# Shaping a two-helix binder against KhpB

Let us begin with an arginine. It sits on one of the target's helices, a long, positively charged side chain at the edge of a patch of leucines, methionine and tyrosines. The target is the RNA-binding protein KhpB from unclassified Eubacteriales, possibly just one domain of it, and the binder is an 80-residue minibinder. All the structures and changes in binding that follow were computed, and none was measured.

The target sequence: MKYVIKEARNVNEAVSLALKELKTTIDKVDVKILNEGSTGFLGLFGKKDATVKVYPKFDAISSIETLVSSYLKSMTVNSKVEVIKQSDSHVLVDIKDDGLGYLIGKHGNTLNALEHLVNLAINRQSPYHLYITLNVGNYLQTRRETLQRLAQNIAVKVKQTKTTYIFEPMKSQERKIIHAALQNTKNIKTSSIGEEPDRKVAVEYVES

The starting design: SKDKEIKRALKIFFGLFKIAFEEFLEDLKDVLDDDDDDDDDDSSEKDRKLKKIFKKFKKILKEIFKSFKERLKDIEDDDD

That arginine is R124, and at the start it formed salt bridges with E23, D27 and D30 on the binder's first helix. On the same helix, I12, L16 and I19 covered the target's hydrophobic patch around Y71, M75, Y102, L114 and L117. The binder's second helix ran past target residues L120, H116, T110, N109 and K106. At each step, a script made mutations in the current lead, the best design up to that point, and the variant was compared with it.

## 1. L16E + I19Y

L16E + I19Y was predicted to weaken binding greatly. On the binder's first helix, L16 had rested against the target's M75, L114 and L117, and I19 against Y71 and L117. The variant could not be placed reliably, so we have no new contacts to inspect. Burying a charged glutamate among greasy side chains is costly, and tyrosine needs more room than isoleucine, so either could have been responsible.

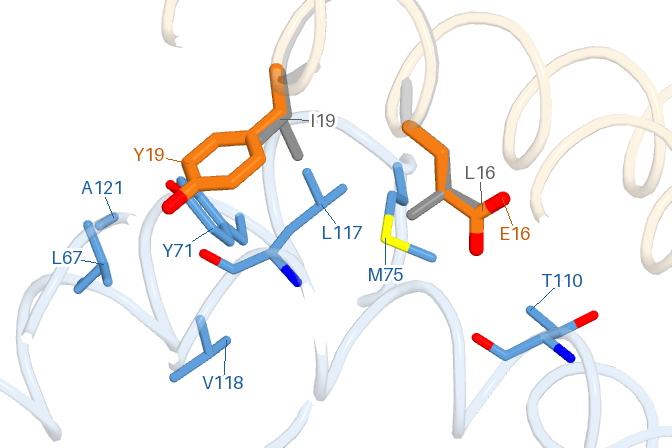
L16E + I19Y laid onto the earlier pose near target residues Y71, M75 and L117, with old side chains gray, new ones orange and the target's residues blue. Here and below, any dashes link polar atoms that lie close in one sampled model; a bond that most other predictions lack is treated as absent in the text.

## 2. K11N + G15L + E70K

Under K11N + G15L + E70K, predicted binding was worse. On the first helix, N11 gave up the lysine's contact with the target's T76. L15 settled against S74 and M75, which glycine had only grazed, but the binder's I12 lost touch with M75. On the second helix, K70 still lay against the target's N109, without the glutamate's hydrogen bond. New hydrogen bonds from binder residues S67 and R71 to T110 apparently did not make up for these losses.

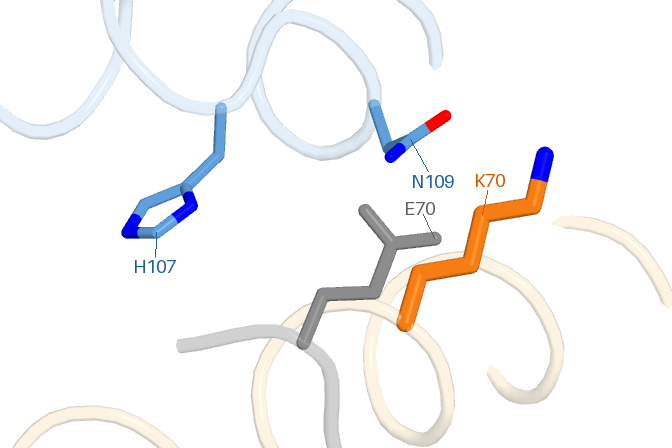
E70K beside the target's H107 and N109.

## 3. A20E + S67A + D74Q

When A20E + S67A + D74Q was set against the current lead, its computed binding was far inferior, and no dependable pose emerged. A20, on the first helix, had sat just within reach of the target's L117. On the second, S67 had touched N109 and T110, and D74 had touched K106. A glutamate beside a leucine is a plausible problem, as is removing an acid near a lysine, but this step could not separate the mutations.

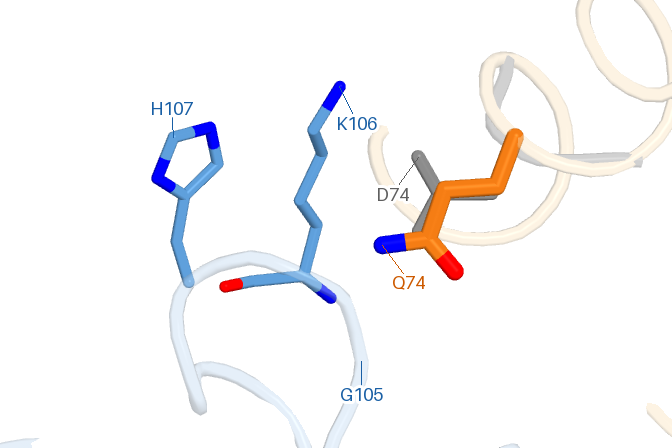
D74Q laid onto the earlier pose, by the target's G105, K106 and H107.

## 4. S67A

With S67A alone, predicted binding improved, and this became the current lead. Alanine touched the target's N109 and T110 just as serine had, so the contacts do not explain the gain. Alanine does favor a helix, and it has no hydroxyl to strip of water on binding. Notice that this also shifts suspicion for the previous step onto A20E or D74Q.

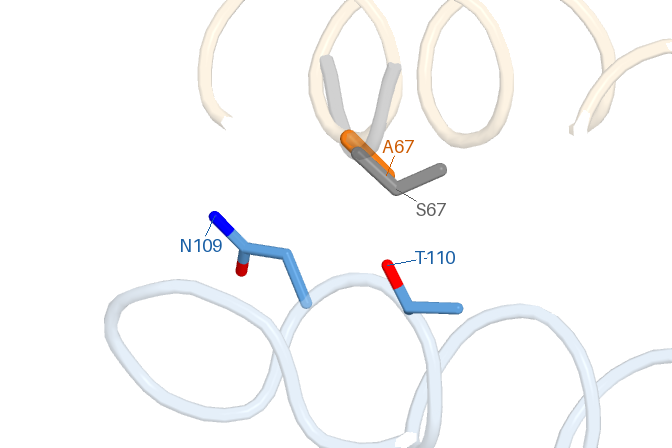
S67A against the target's N109 and T110.

## 5. K59M

K59M was expected to impair binding. The lysine, on the second helix, had no stable partner, whereas methionine reached P197 in a target loop. Elsewhere, the binder's I60 exchanged H116 for L120, and I12 lost M75. The new contact may have come at the price of a poorer fit along the rest of the interface.

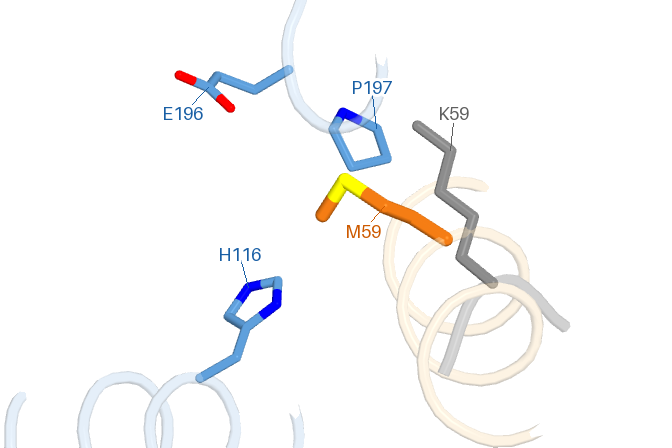
K59M near the target's H116, E196 and P197.

## 6. E23L + K59M + I64V

E23L + K59M + I64V improved predicted binding, and all three mutations were carried forward. On the first helix, E23 had touched the target's L120 and held R124 through a salt bridge and a backbone hydrogen bond. Leucine instead rested on A121, while the binder's E26 picked up a salt bridge to R124. M59 again reached P197, and V64 withdrew from the isoleucine's faint contact with A113 and L117. The binder's L16 gained L117, although K11 and D74 lost their contacts.

Since K59M had fared worse alone, the gain presumably came from the other mutations or from the combination. One reading is that leucine suited the nonpolar surface at A121 while a neighboring acid took over the arginine.

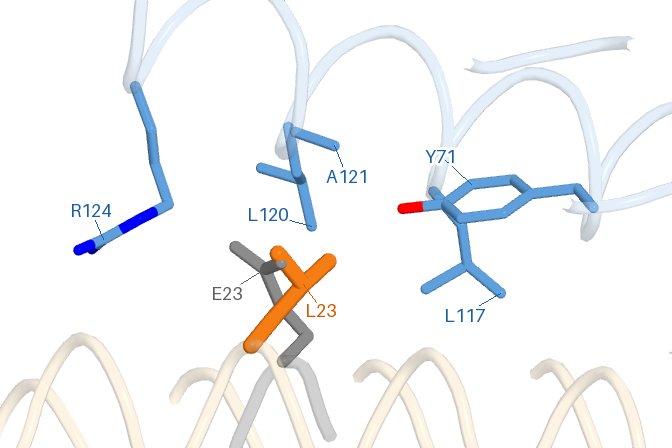
E23L among the target's L117, L120, A121 and R124.

## 7. F21K + M59Y + D77E

Under F21K + M59Y + D77E, predicted binding was essentially unaffected, and the current lead stayed. Binder positions 21 and 77 had no lasting contact with the target before or after. Y59 kept the methionine's contact with P197 and added H116, but the broader ring brought no evident benefit.

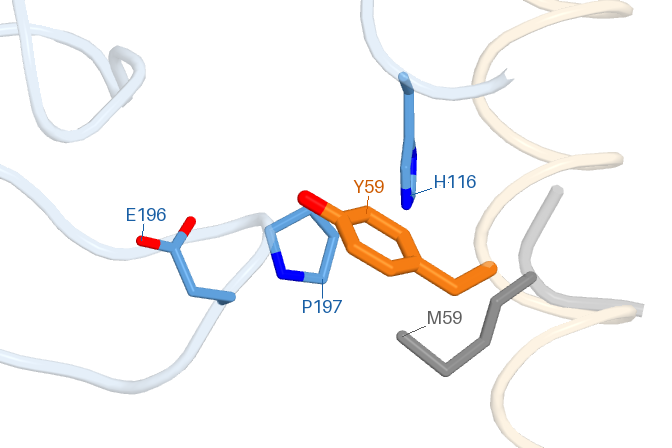
M59Y by the target's H116, E196 and P197.

## 8. G15L + D30R + E63N

The G15L + D30R + E63N variant proved far inferior to the current lead in computed binding. D30R replaced a salt bridge to the target's R124 with one positive charge close to another. On the second helix, E63 had touched A113 and hydrogen-bonded to H116, and the shorter asparagine did neither. L15 again reached S74 and M75, this time as the binder's L16 lost M75. Repulsion is an appealing explanation, but any of these could have contributed.

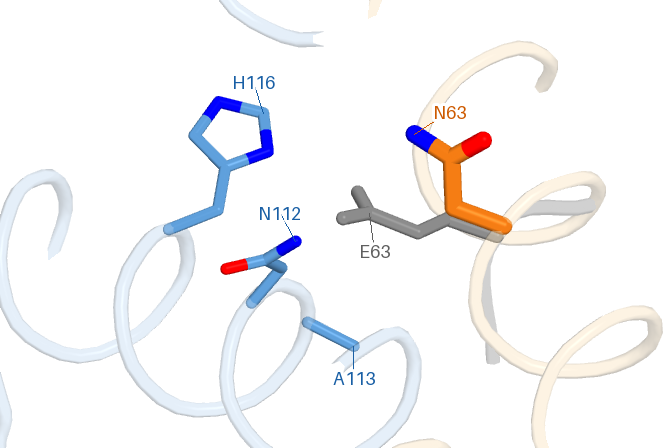
E63N near the target's N112, A113 and H116.

## 9. G15V

Predicted binding with G15V held about level, so the mutation was not adopted here. Valine lay against the target's S74 and M75, where glycine had only brushed M75. The binder's K11 gained a hydrogen bond to T76, I60 traded L120 for L117, and E63 lost A113. So there seemed to be room for a small branched side chain, with no clear reward for supplying it alone.

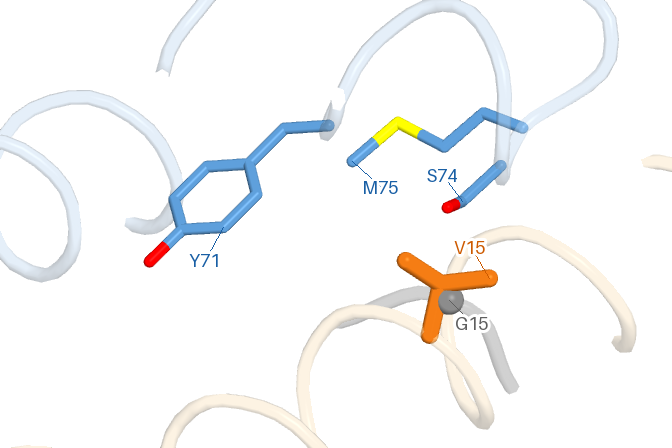
G15V facing the target's Y71, S74 and M75.

## 10. E26L

E26L was expected to make little difference to binding, and the current lead stood. Leucine still leaned on the target's R124, but the salt bridge was gone. An arginine offers a hydrocarbon stem as well as a charge, and with the binder's D27 and D30 still in place, this particular acid may have been dispensable.

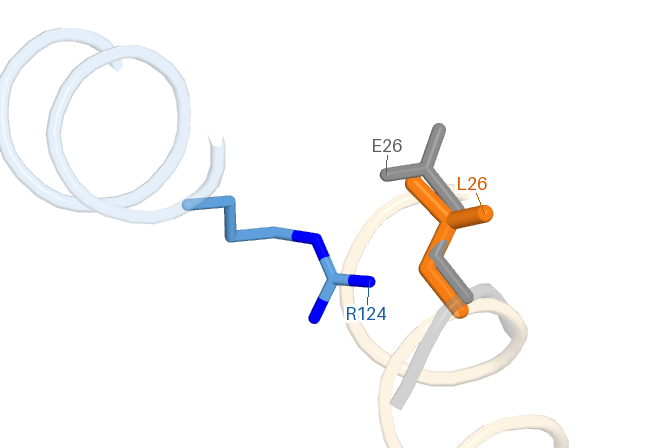
E26L alongside the target's R124.

## 11. L23M

L23M weakened predicted binding. Methionine kept the leucine's contact with the target's A121 and extended to L117 and L120. Meanwhile the binder's L16 lost L117 and I12 lost M75, although K11 and D74 regained partners. I would infer that the longer, more flexible side chain disturbed the seating of the first helix. Touching more of the target does not guarantee a better fit.

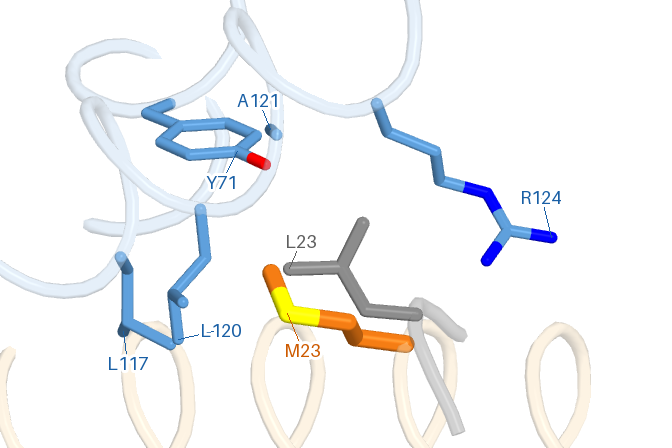
L23M among the target's L117, L120, A121 and R124.

## 12. I12F + E63M + E70K

Under I12F + E63M + E70K, computed binding was worse. F12 kept the target's M75 but exchanged Y102 for L103 and T110. M63 lay against A113 and H116 without the glutamate's hydrogen bond, and K70 again gave up the hydrogen bond to N109. The binder's D74 gained a hold on K106. The lost polar interactions may have mattered, though we cannot disentangle them from the larger ring at position 12.

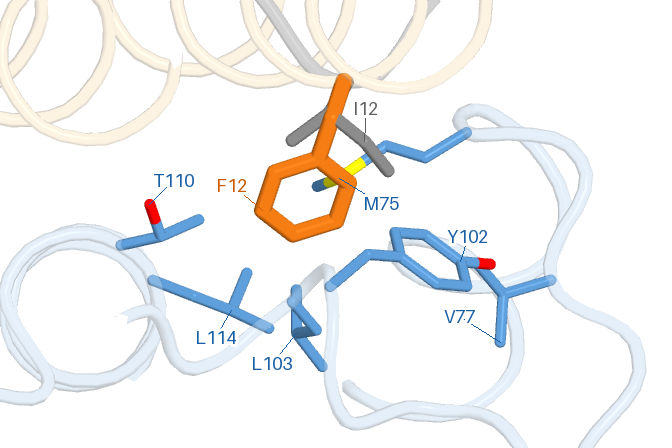
I12F surrounded by the target's M75, Y102, L103 and T110.

## 13. M59R

Compared with the current lead, M59R was all but indistinguishable in predicted binding and was not kept. Arginine rested on the target's P197 as methionine had, and formed no salt bridge with nearby E196. Taken with the tyrosine variant, this suggests that position 59 had become fairly tolerant, provided the side chain reached the proline.

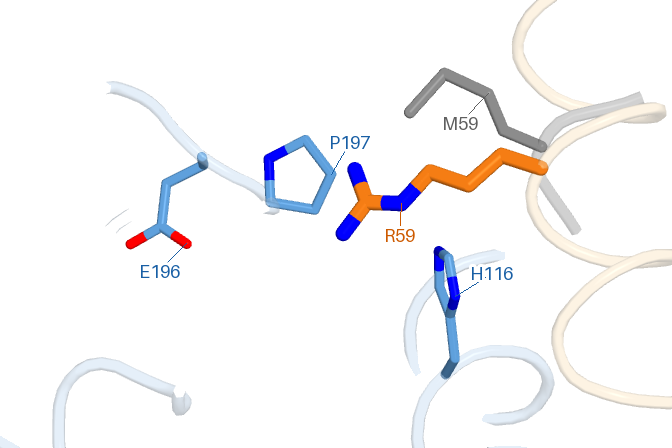
M59R near the target's H116, E196 and P197.

## 14. K58T + E63L

With K58T + E63L, predicted binding worsened sharply. Position 58, on the second helix, made no consistent target contact as either residue. L63 touched H116 and P197, but the glutamate's hydrogen bond to H116 disappeared. That makes E63L the likelier cause, although threonine is a poorer helix former than lysine and could have acted indirectly.

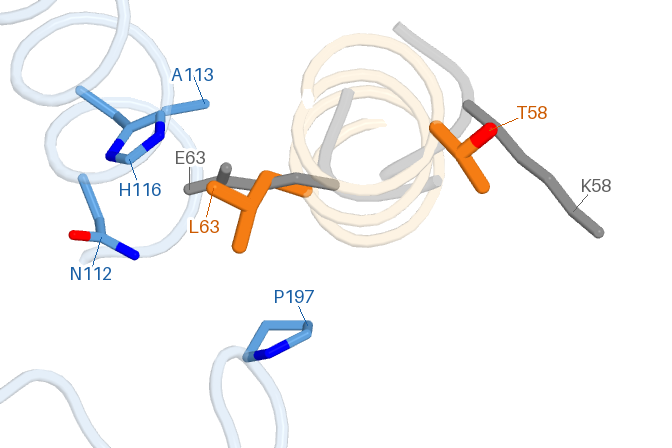
E63L + K58T, with the target's N112, A113, H116 and P197.

## 15. I12W + E63R

I12W + E63R was expected to impair binding. Tryptophan kept the isoleucine's contacts with the target's M75 and Y102, added V77 and L103, and hydrogen-bonded to the M75 backbone. R63 touched H116 but made no hydrogen bond to it. Either the large ring fitted less comfortably than its contacts suggested, or losing the glutamate outweighed what it offered.

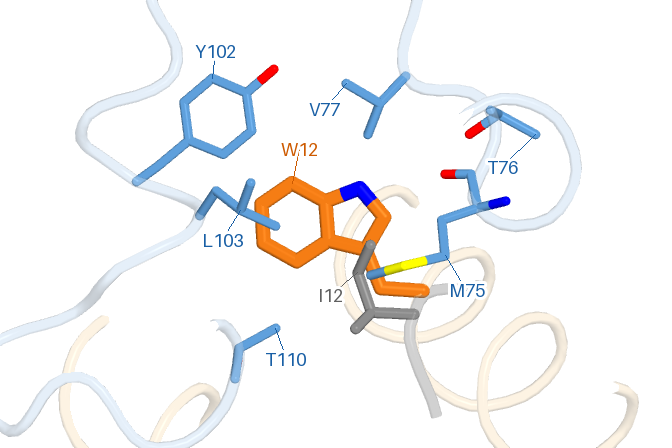
I12W beside the target's M75, V77, Y102 and L103.

## 16. G15V + K66R

G15V + K66R improved predicted binding and became the current lead. V15 lay against the target's S74 and M75 as before. On the second helix, K66 had scarcely reached N109, whereas arginine rested on P169, hydrogen-bonded to the P197 backbone and formed a salt bridge with D198. The binder's K11 also gained M75, and M59 gained E196.

Because G15V alone had been neutral, K66R probably supplied the gain, perhaps with help from the valine. Arginine's flat, charged tip can donate hydrogen bonds in several directions, which suits a loop presenting both a carbonyl and a carboxylate.

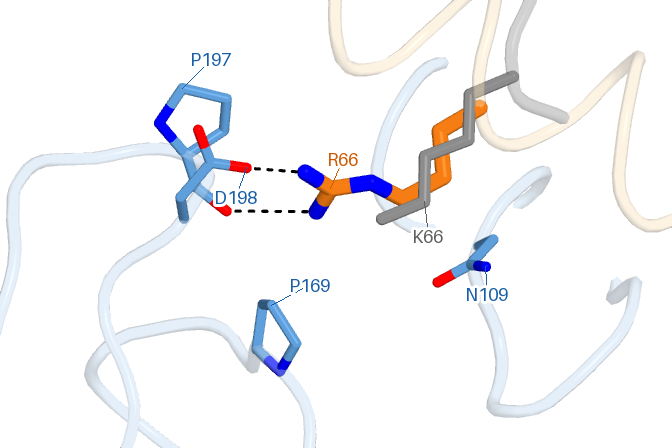
K66R with the target's N109, P169, P197 and D198.

## 17. E5Y + K11E + V15Y

Under E5Y + K11E + V15Y, predicted binding was far worse. All three lay on the first helix. Y5 lost the glutamate's marginal contact with the target's Y102, and E11 lost the lysine's contact with M75. Y15 kept S74 and M75, added Y71 and hydrogen-bonded to S74. However, the binder's I12 lost M75, L16 lost L114, and E70 lost a salt bridge to K106. The tyrosine may have wedged the helix away from the patch, though it was never tested alone.

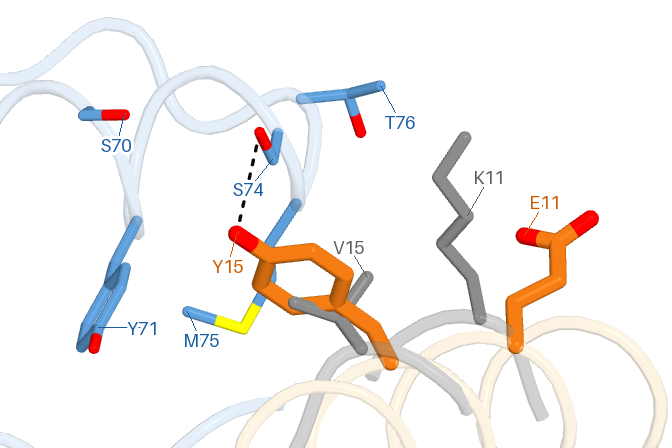
V15Y + K11E near the target's Y71, S74, M75 and T76.

## The resulting design

The best design overall came from step 16 and carried G15V + E23L + K59M + I64V + K66R + S67A. It was predicted to bind far better than the starting design, with a confidently modelled interface.

The final sequence: SKDKEIKRALKIFFVLFKIAFELFLEDLKDVLDDDDDDDDDDSSEKDRKLKKIFKKFKMILKEVFRAFKERLKDIEDDDD

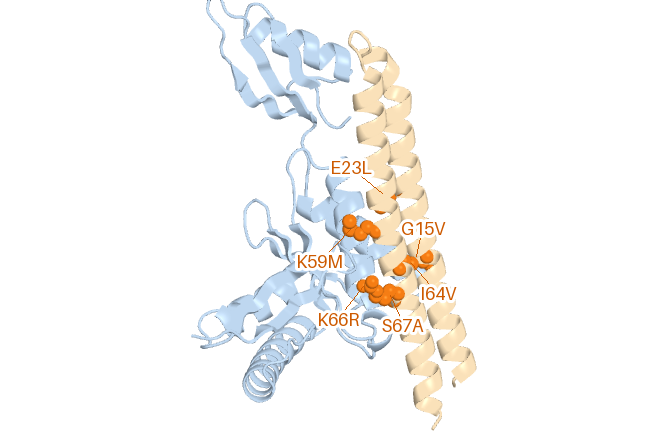
The final complex, with the target pale blue, the binder pale orange and the side chains that differ from the start as orange spheres.

## What this target wants

The predictions favor aliphatic side chains of modest size along the binder's first helix: I12 on the target's M75 and Y102, L16 on L114 and L117, I19 on Y71 and L117, and leucine rather than methionine at 23, over A121. Position 15 accepts glycine or valine. Acids at 27 and 30 complement R124, while the one at 26 appears optional.

On the second helix, they favor alanine at 67 against the target's N109 and T110, arginine at 66 reaching P197 and D198, and glutamate at 63 hydrogen-bonded to H116. Every replacement of that glutamate lost the bond and fared worse, though always alongside other mutations. I60 covers H116 and L117, E70 pairs with K106, and position 59 tolerates several large side chains against P197.

The predictions argue against acids facing the hydrophobic patch, a positive charge beside R124, and bulkier residues at binder positions 12 and 15, although these warnings all rest on combined mutations. They also favor keeping the existing fit over collecting new contacts: whenever the binder's I12 let go of the target's M75, predicted binding fell.